Student: The target is an arsenate reductase (glutaredoxin) from Bdellovibrionales, and the site is a largely helical surface mixing leucines with charged and polar residues.

The target sequence is: MRDVIIFHNPKCSKSRETLELLKSNKIQPEIIEYLKTPLNKDKLLQLMALYKGDVRDFVRTKEDLFKELRPTITNKEEIATLLEKHPKLMERPLVVTSDRAAFGRPPEKVLELLT

The starting nanobody is: QVKLEESGGGLVQAGGSLRLSCAASERADNINFMAWFRQAPGAEREFVAVIRWEDGKIYYADSVKGRFTISRDNAKVTVYLQMNNLKREDTAVYFCAVNLRGSEDSGGRRRIYWGQGTQVTVSS

This is the structural model for those sequences.
């Protein structure tokens, strides 16, 4: 049983490449299309707790919407509030195991989660 | 059944340099990418660098940018990692990985293979 989840956007090439890379490593991840089934704030906070990098990495700051809103993203609470309201601002893909998370940017980075 | 032959590790003082190499027992036109990962004692495996074979695009982890250079020799189906200005936090076992293109014989499925690792130890 694999405990791997990918938060996936099928229209994003890096998200598609990451999914294929996991399959090539014999992983069949649970696929969550977060734009169709949006994440609530509690779930977003749980995901950020698994992430060892800067939690600001969760936010696509180059998007036009982000530039319009000019939100504060100084802590997990602000980021979770933003991404619950605006799922398209979430960086993708995010690959998650029971105790770690990594973004597939580049896709090959997620191989670090597989031991 | 791809074999990866890693070499070039060793003991080096901080500020020094090492060059790792990894040769794949595979045809160059079957390679999708080759990459380096590392694992320090008691730590989890970490992405270091990747070179995509088709177009030569390169990506680095932020922790090594400007100090490490990945390169390749297509004829030898070999990837290299030039590590300059080494720091004690670079101490780790370095693993080569190769991802093969899909083929008719494999049902189009890409496969990933890992080397056995080579130790790099950076001392003060």
């Amino acid at each position: 049983m694999r405990d791997v989840i990918i938060f996936h956007n099928p229209k994003c090439s890096k998200s598609r490449e990451t999914l294929e890379l996991l399959k090539s490593n014999k992983i069949q991840p649970e696929i969550i299309e977060y734009l169709k089934t949006p994440l609530n704030k509690d779930k977003l906070l749980q995901l950020m707790a698994l992430y060892k990098g800067d939690v600001r990495d969760f936010v696509r700051t180059k998007e036009d919407l982000f530039k319009e809103l000019r939100p504060t993203i100084t802590n997990k609470e602000e980021i979770a509030t933003l991404l619950e309201k605006h799922p398209k601002l979430m960086e993708r893909p995010l690959v998650v195991t029971s105790d770690r998370a990594a973004f597939g940017r580049p896709p090959e980075k997620v191989l670090e989660l597989l031991t | 059944q791809v074999k990866l032959e890693e070499s070039g590790g060793g003991l080096v003082q901080a500020g020094g340099s090492l060059r790792l190499s990894c040769a794949a027992s595979e045809r160059a036109d079957n390679i999708n990418f080759m990459a380096w990962f590392r694992q320090a004692p008691g730590a989890e495996r970490e992405f270091v660098a990747v070179i995509r074979w088709e177009d030569g695009k390169i990506y680095y982890a932020d922790s090594v940018k400007g100090r490490f250079t990945i390169s390749r020799d297509n004829a030898k189906v070999t990837v290299y990692l030039q590590m300059n200005n080494l720091k004690r936090e670079d101490t780790a076992v370095y693993f080569c990985a190769v991802n093969l293109r899909g083929s008719e014989d494999s049902g189009g499925r890409r496969r990933i293979y890992w080397g056995q690792g080579t130790q790099v130890t950076v001392s003060s």

How do they meet?

Tutor: Structures and binding changes alike are computed predictions, not laboratory measurements. Numbering runs sequentially along each chain, without an antibody scheme.

The binder's F33, in CDR1, lies against target L21, E108 and L111. In CDR2, R52 forms salt bridges with target E17 and E108, V50 touches E108, and Y59 rests on P106. Framework residues F37, F47 and W114 cover the target's P106 to E112 stretch, while E44 pairs with target R100. In CDR3, R111 meets target K26 and I112 meets target L111. This design is our first reference.

Student: With F33->H, would the binder hold the target more firmly?

Tutor: No, less firmly, as predicted. Histidine hydrogen-bonds to target E108 but loses L21 and L111, suggesting that a polar bond is poor compensation for uncovering those leucines.

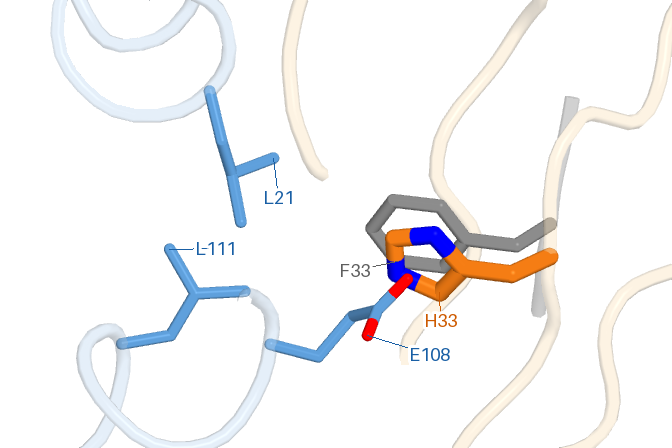
F33->H beside target L21, E108 and L111, with the old side chain gray, the new one orange and target residues blue. Only one of the repeated predictions is pictured each time, with dashes for its possible hydrogen bonds; some don't hold up in repeat predictions, and the text doesn't count them.

Student: Is Y59->G/R109->F/R111->Y worth pursuing for binding?

Tutor: No, it is predicted to bind worse. In CDR3, F109 reaches target S24 and K26, and Y111 replaces a like-charge encounter with K26 by a hydrogen bond. But G59 hardly reaches target P106, and losing the ring there may outweigh those gains.

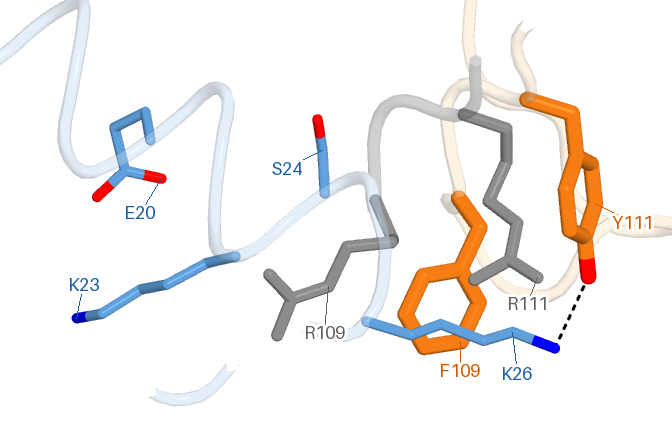
R109->F/R111->Y near target E20, K23, S24 and K26.

Student: Does F33->W/R52->Y raise, lower or preserve binding?

Tutor: It lowers predicted binding greatly. Both new rings hydrogen-bond to target E108, but position 33 loses target L21 and position 52 loses its salt bridges. Neutral tyrosine probably suits these glutamates poorly, though either mutation could be responsible.

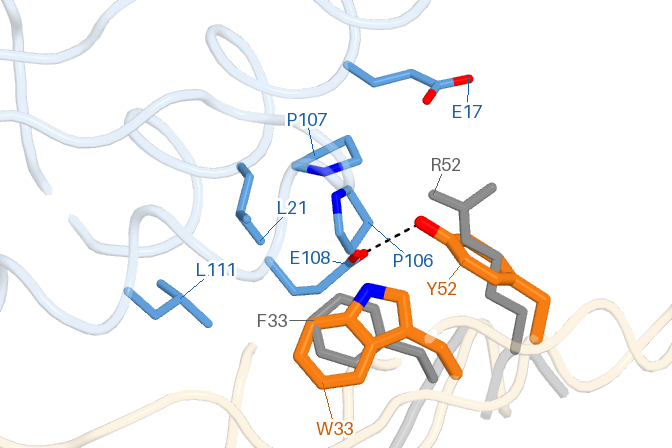
F33->W/R52->Y among target E17, L21, E108 and L111.

Student: Would you expect G107->D/I112->V to loosen the hold?

Tutor: No, the modelled hold tightens, and this mutant becomes the reference. The smaller V112 keeps target L111 and adds N25, while D107, also in CDR3, makes no lasting contact. Valine may fit more snugly, but its effect is not isolated.

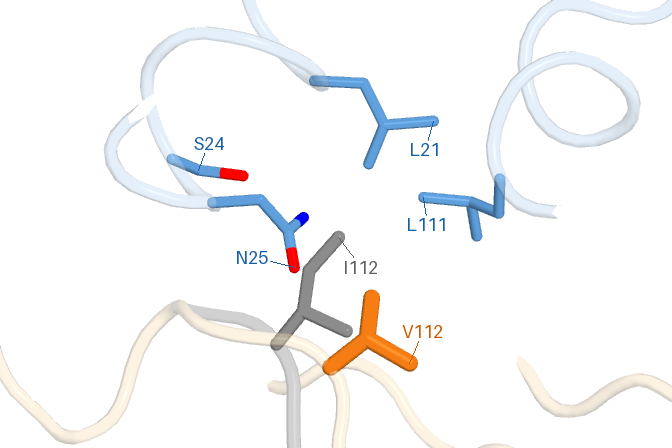
I112->V beside target L21, S24, N25 and L111.

Student: Would F33->Y/V112->F give a firmer grip?

Tutor: No, the predicted grip is far weaker. The mutant has no reliable placement, so its contacts are unknown. Both original side chains touch target L111, and enlarging them may crowd that patch.

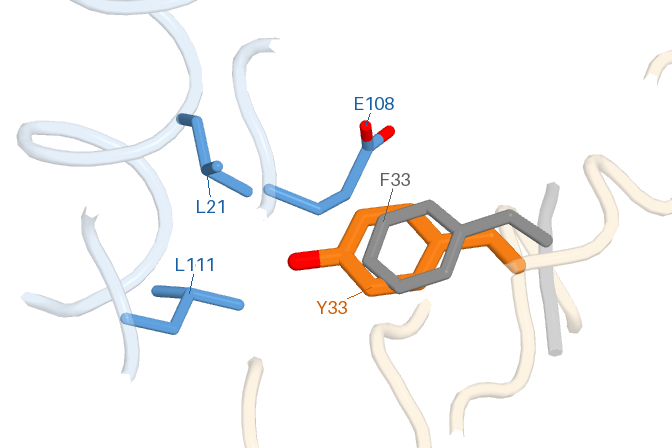
F33->Y with target L21, E108 and L111.

Student: Is V50->Y/R52->Y/V112->L worth pursuing?

Tutor: No, it is expected to bind far worse, and no dependable arrangement emerges. In the reference, V50 and R52 both meet target E108, and V112 meets N25 and L111. The tyrosines remove a positive charge and may overfill the space around E108.

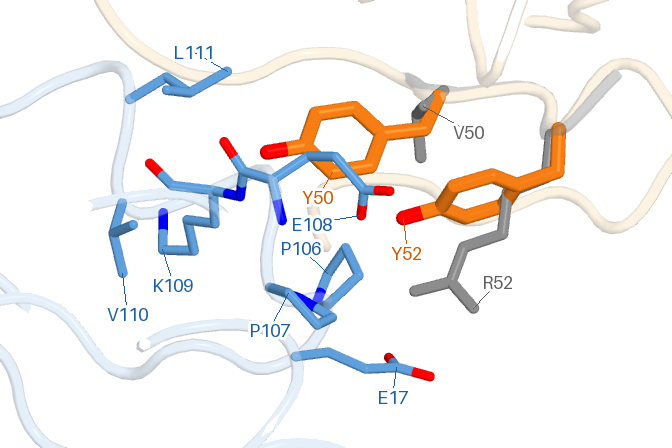
V50->Y/R52->Y laid onto the reference pose, near target E17 and P106 through L111.

Student: What does Y59->R do to binding?

Tutor: It lowers computed binding sharply. R59 still touches target P106 and gains a salt bridge to E17, but the binder's R52 loses its bridges to E17 and E108. The added arginine seems to compete with one already well placed.

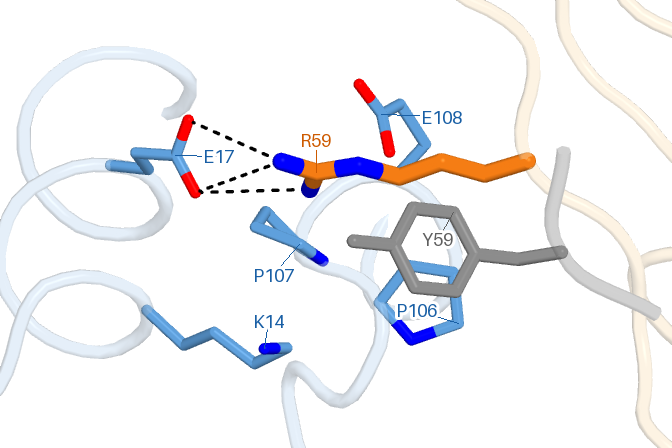
Y59->R near target K14, E17, P106 and E108.

Student: Should S106->N/R111->N/V112->T loosen the hold?

Tutor: No, it tightens in the prediction, giving a new reference. Where R111 only grazes target S24 and N25, N111 makes a backbone-to-backbone hydrogen bond with S24. T112, shaped like valine but bearing a hydroxyl, hydrogen-bonds to N25. Binder N99 and R110 also engage S24, while N106 has no stable contact. Together the mutations appear to match CDR3 to this polar helix end.

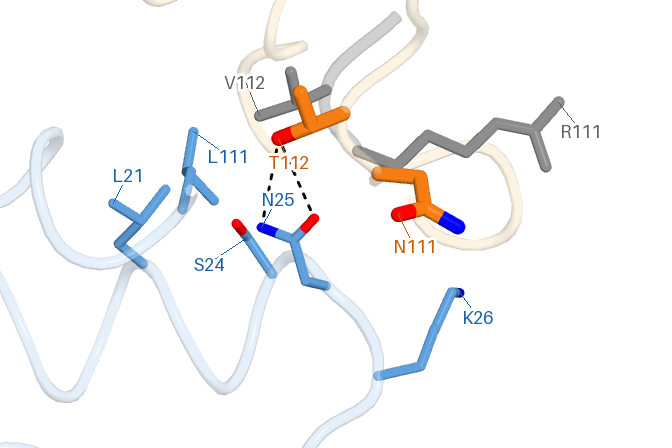
R111->N/V112->T beside target L21, S24, N25, K26 and L111.

Student: With F33->Y/V50->L/R52->Y, would it hold more firmly?

Tutor: No, far less firmly by prediction, with no trustworthy placement. All three original residues meet target E108, so added bulk and lost charge plausibly disrupt that cluster.

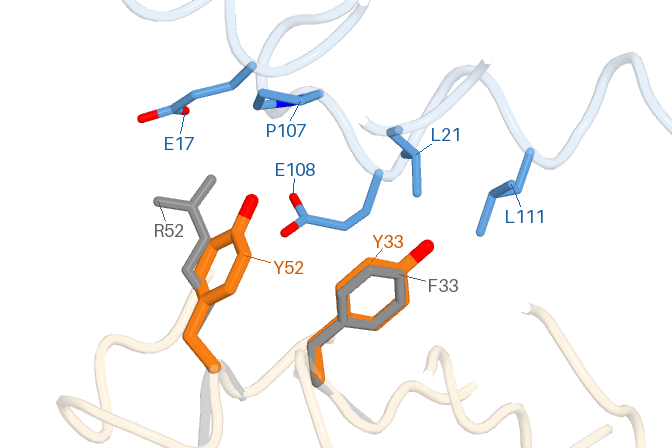
F33->Y/R52->Y laid onto the reference pose, beside target E17, L21, E108 and L111.

Student: Is R52->Y/N111->Y a mutant to pursue?

Tutor: No, its predicted binding is much worse. Y52 offers target E108 a hydrogen bond in place of the salt bridges. Y111 leans on target K26 but gives up the backbone bond to S24, and binder N99 loses S24 too. Both regions probably contribute.

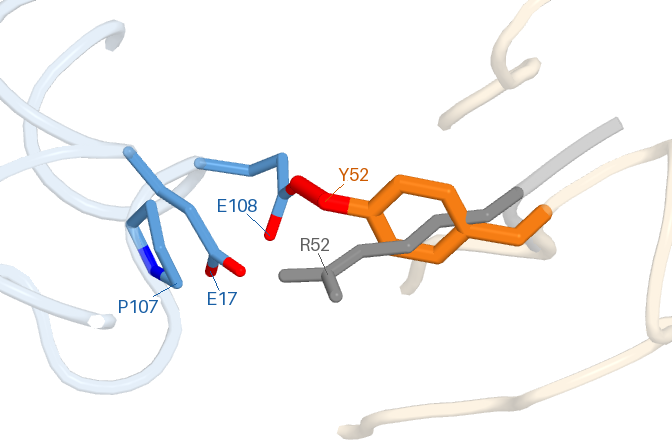
R52->Y beside target E17, P107 and E108.

Student: Does N99->S/R110->Y/T112->L raise, lower or preserve binding?

Tutor: It lowers expected binding greatly, leaving the pose uncertain. In the reference, these CDR3 positions engage target S24 and N25. Leucine lacks threonine's hydroxyl and serine is shorter than asparagine, so the hydrogen bonds may unravel.

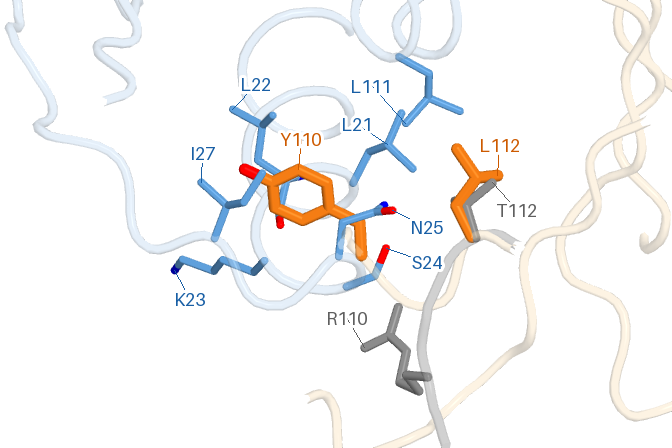
R110->Y/T112->L laid onto the reference pose, near target L21, S24, N25 and L111.

Student: Would you expect V50->A/R110->D to loosen it?

Tutor: Yes, the modelled hold is far looser, with no settled orientation. Alanine may leave a gap where V50 meets target E108, and aspartate shortens the side chain lying along target S24 while reversing its charge. Their effects cannot be separated.

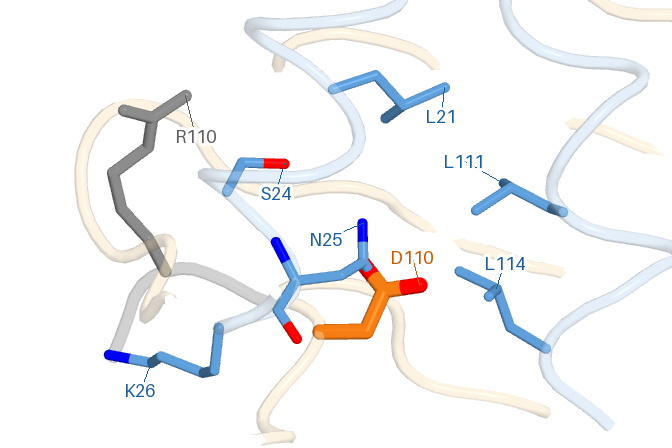
R110->D laid onto the reference pose, near target S24, N25 and K26.

Student: Would F33->E/D107->Y/T112->S grip more firmly?

Tutor: No, the predicted grip is much weaker, and its geometry is unresolved. E33 would bring negative charge to target E108 and the leucines, a likely mismatch. The other mutations alter a glancing contact with target K26 and the residue bonding to N25, and may also matter.

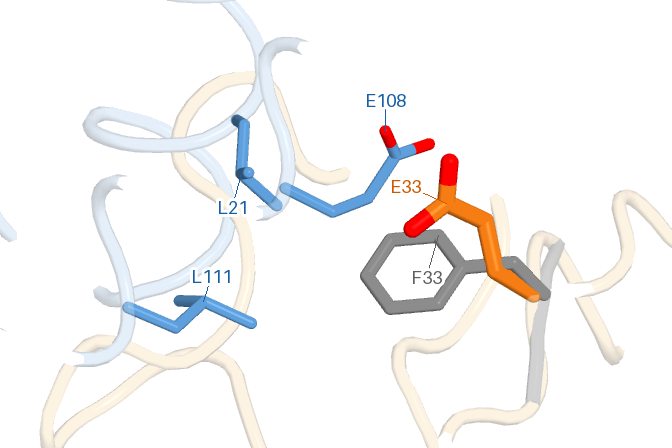
F33->E laid onto the reference pose, beside target L21, E108 and L111.

Student: Is Y59->I/N111->Q/T112->N worth pursuing?

Tutor: No, it is computed to bind far worse, without a convincing pose. The ring against target P106 goes, and the residues bonding to target S24 and N25 grow longer. Staying polar may not suffice, since hydrogen bonds depend on geometry.

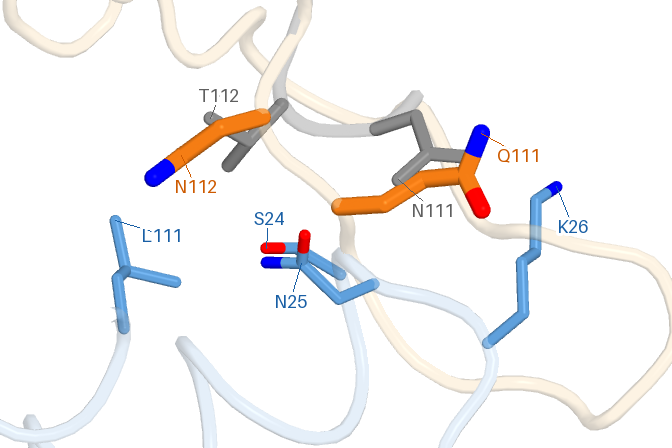
N111->Q/T112->N laid onto the reference pose, near target S24, N25, K26 and L111.

Student: Does G108->R raise, lower or preserve binding?

Tutor: It raises predicted binding, and this mutant becomes the reference. This CDR3 position only brushes target K26 before and after, and binder F47 loses some contact with target E112. The contacts do not explain the gain.

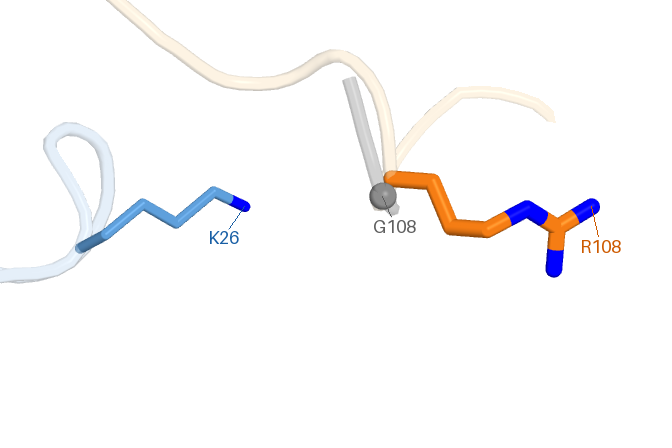
G108->R near target K26.

Student: Would you expect R52->Y/D107->T to loosen the hold?

Tutor: Yes, the predicted hold loosens greatly. Y52 again trades the salt bridges for a hydrogen bond to target E108. In the current reference, binder D107 and R110 make backbone hydrogen bonds to target K26, and these vanish too. Either loss could matter.

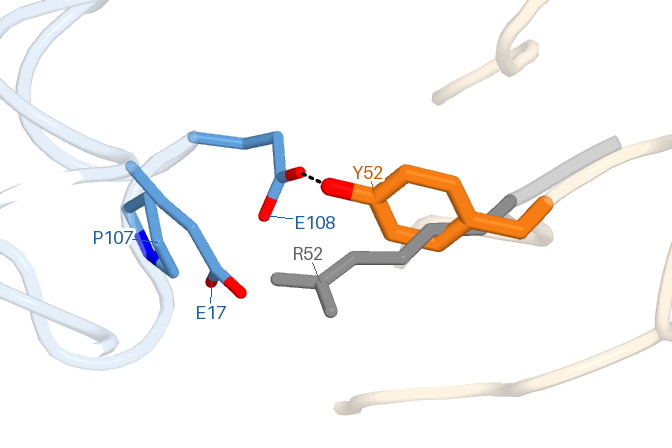
R52->Y with target E17, P107 and E108.

Student: Which design is best overall?

Tutor: The one carrying S106->N/G107->D/G108->R/R111->N/I112->T, all in CDR3. It is predicted to bind far better than the start, with a confidently modelled interface.

Its sequence is: QVKLEESGGGLVQAGGSLRLSCAASERADNINFMAWFRQAPGAEREFVAVIRWEDGKIYYADSVKGRFTISRDNAKVTVYLQMNNLKREDTAVYFCAVNLRGSEDNDRRRNTYWGQGTQVTVSS

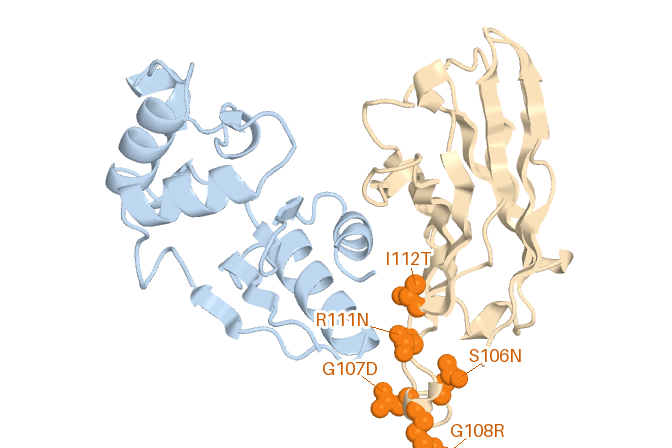
The whole final complex, with the target pale blue, the binder pale orange and side chains that differ from the start as orange spheres.

Student: So what does this target want from a binder?

Tutor: The predictions favor a hydrophobic core, with binder F33 over target L21 and L111 and the framework aromatics F37, F47 and W114 alongside. They favor positive R52 between target E17 and E108, compact V50 beside it, Y59's ring on target P106, and acidic E44 opposite target R100. In CDR3, they favor small polar side chains and backbone hydrogen bonds: N99 to target S24, T112 to N25, and D107 and R110 to K26.

They disfavor histidine at binder position 33 and a rival arginine at 59. Every mutant replacing F33, V50 or R52 also fares worse, as does every one with leucine or phenylalanine at 112, although that evidence comes mostly from combined mutations.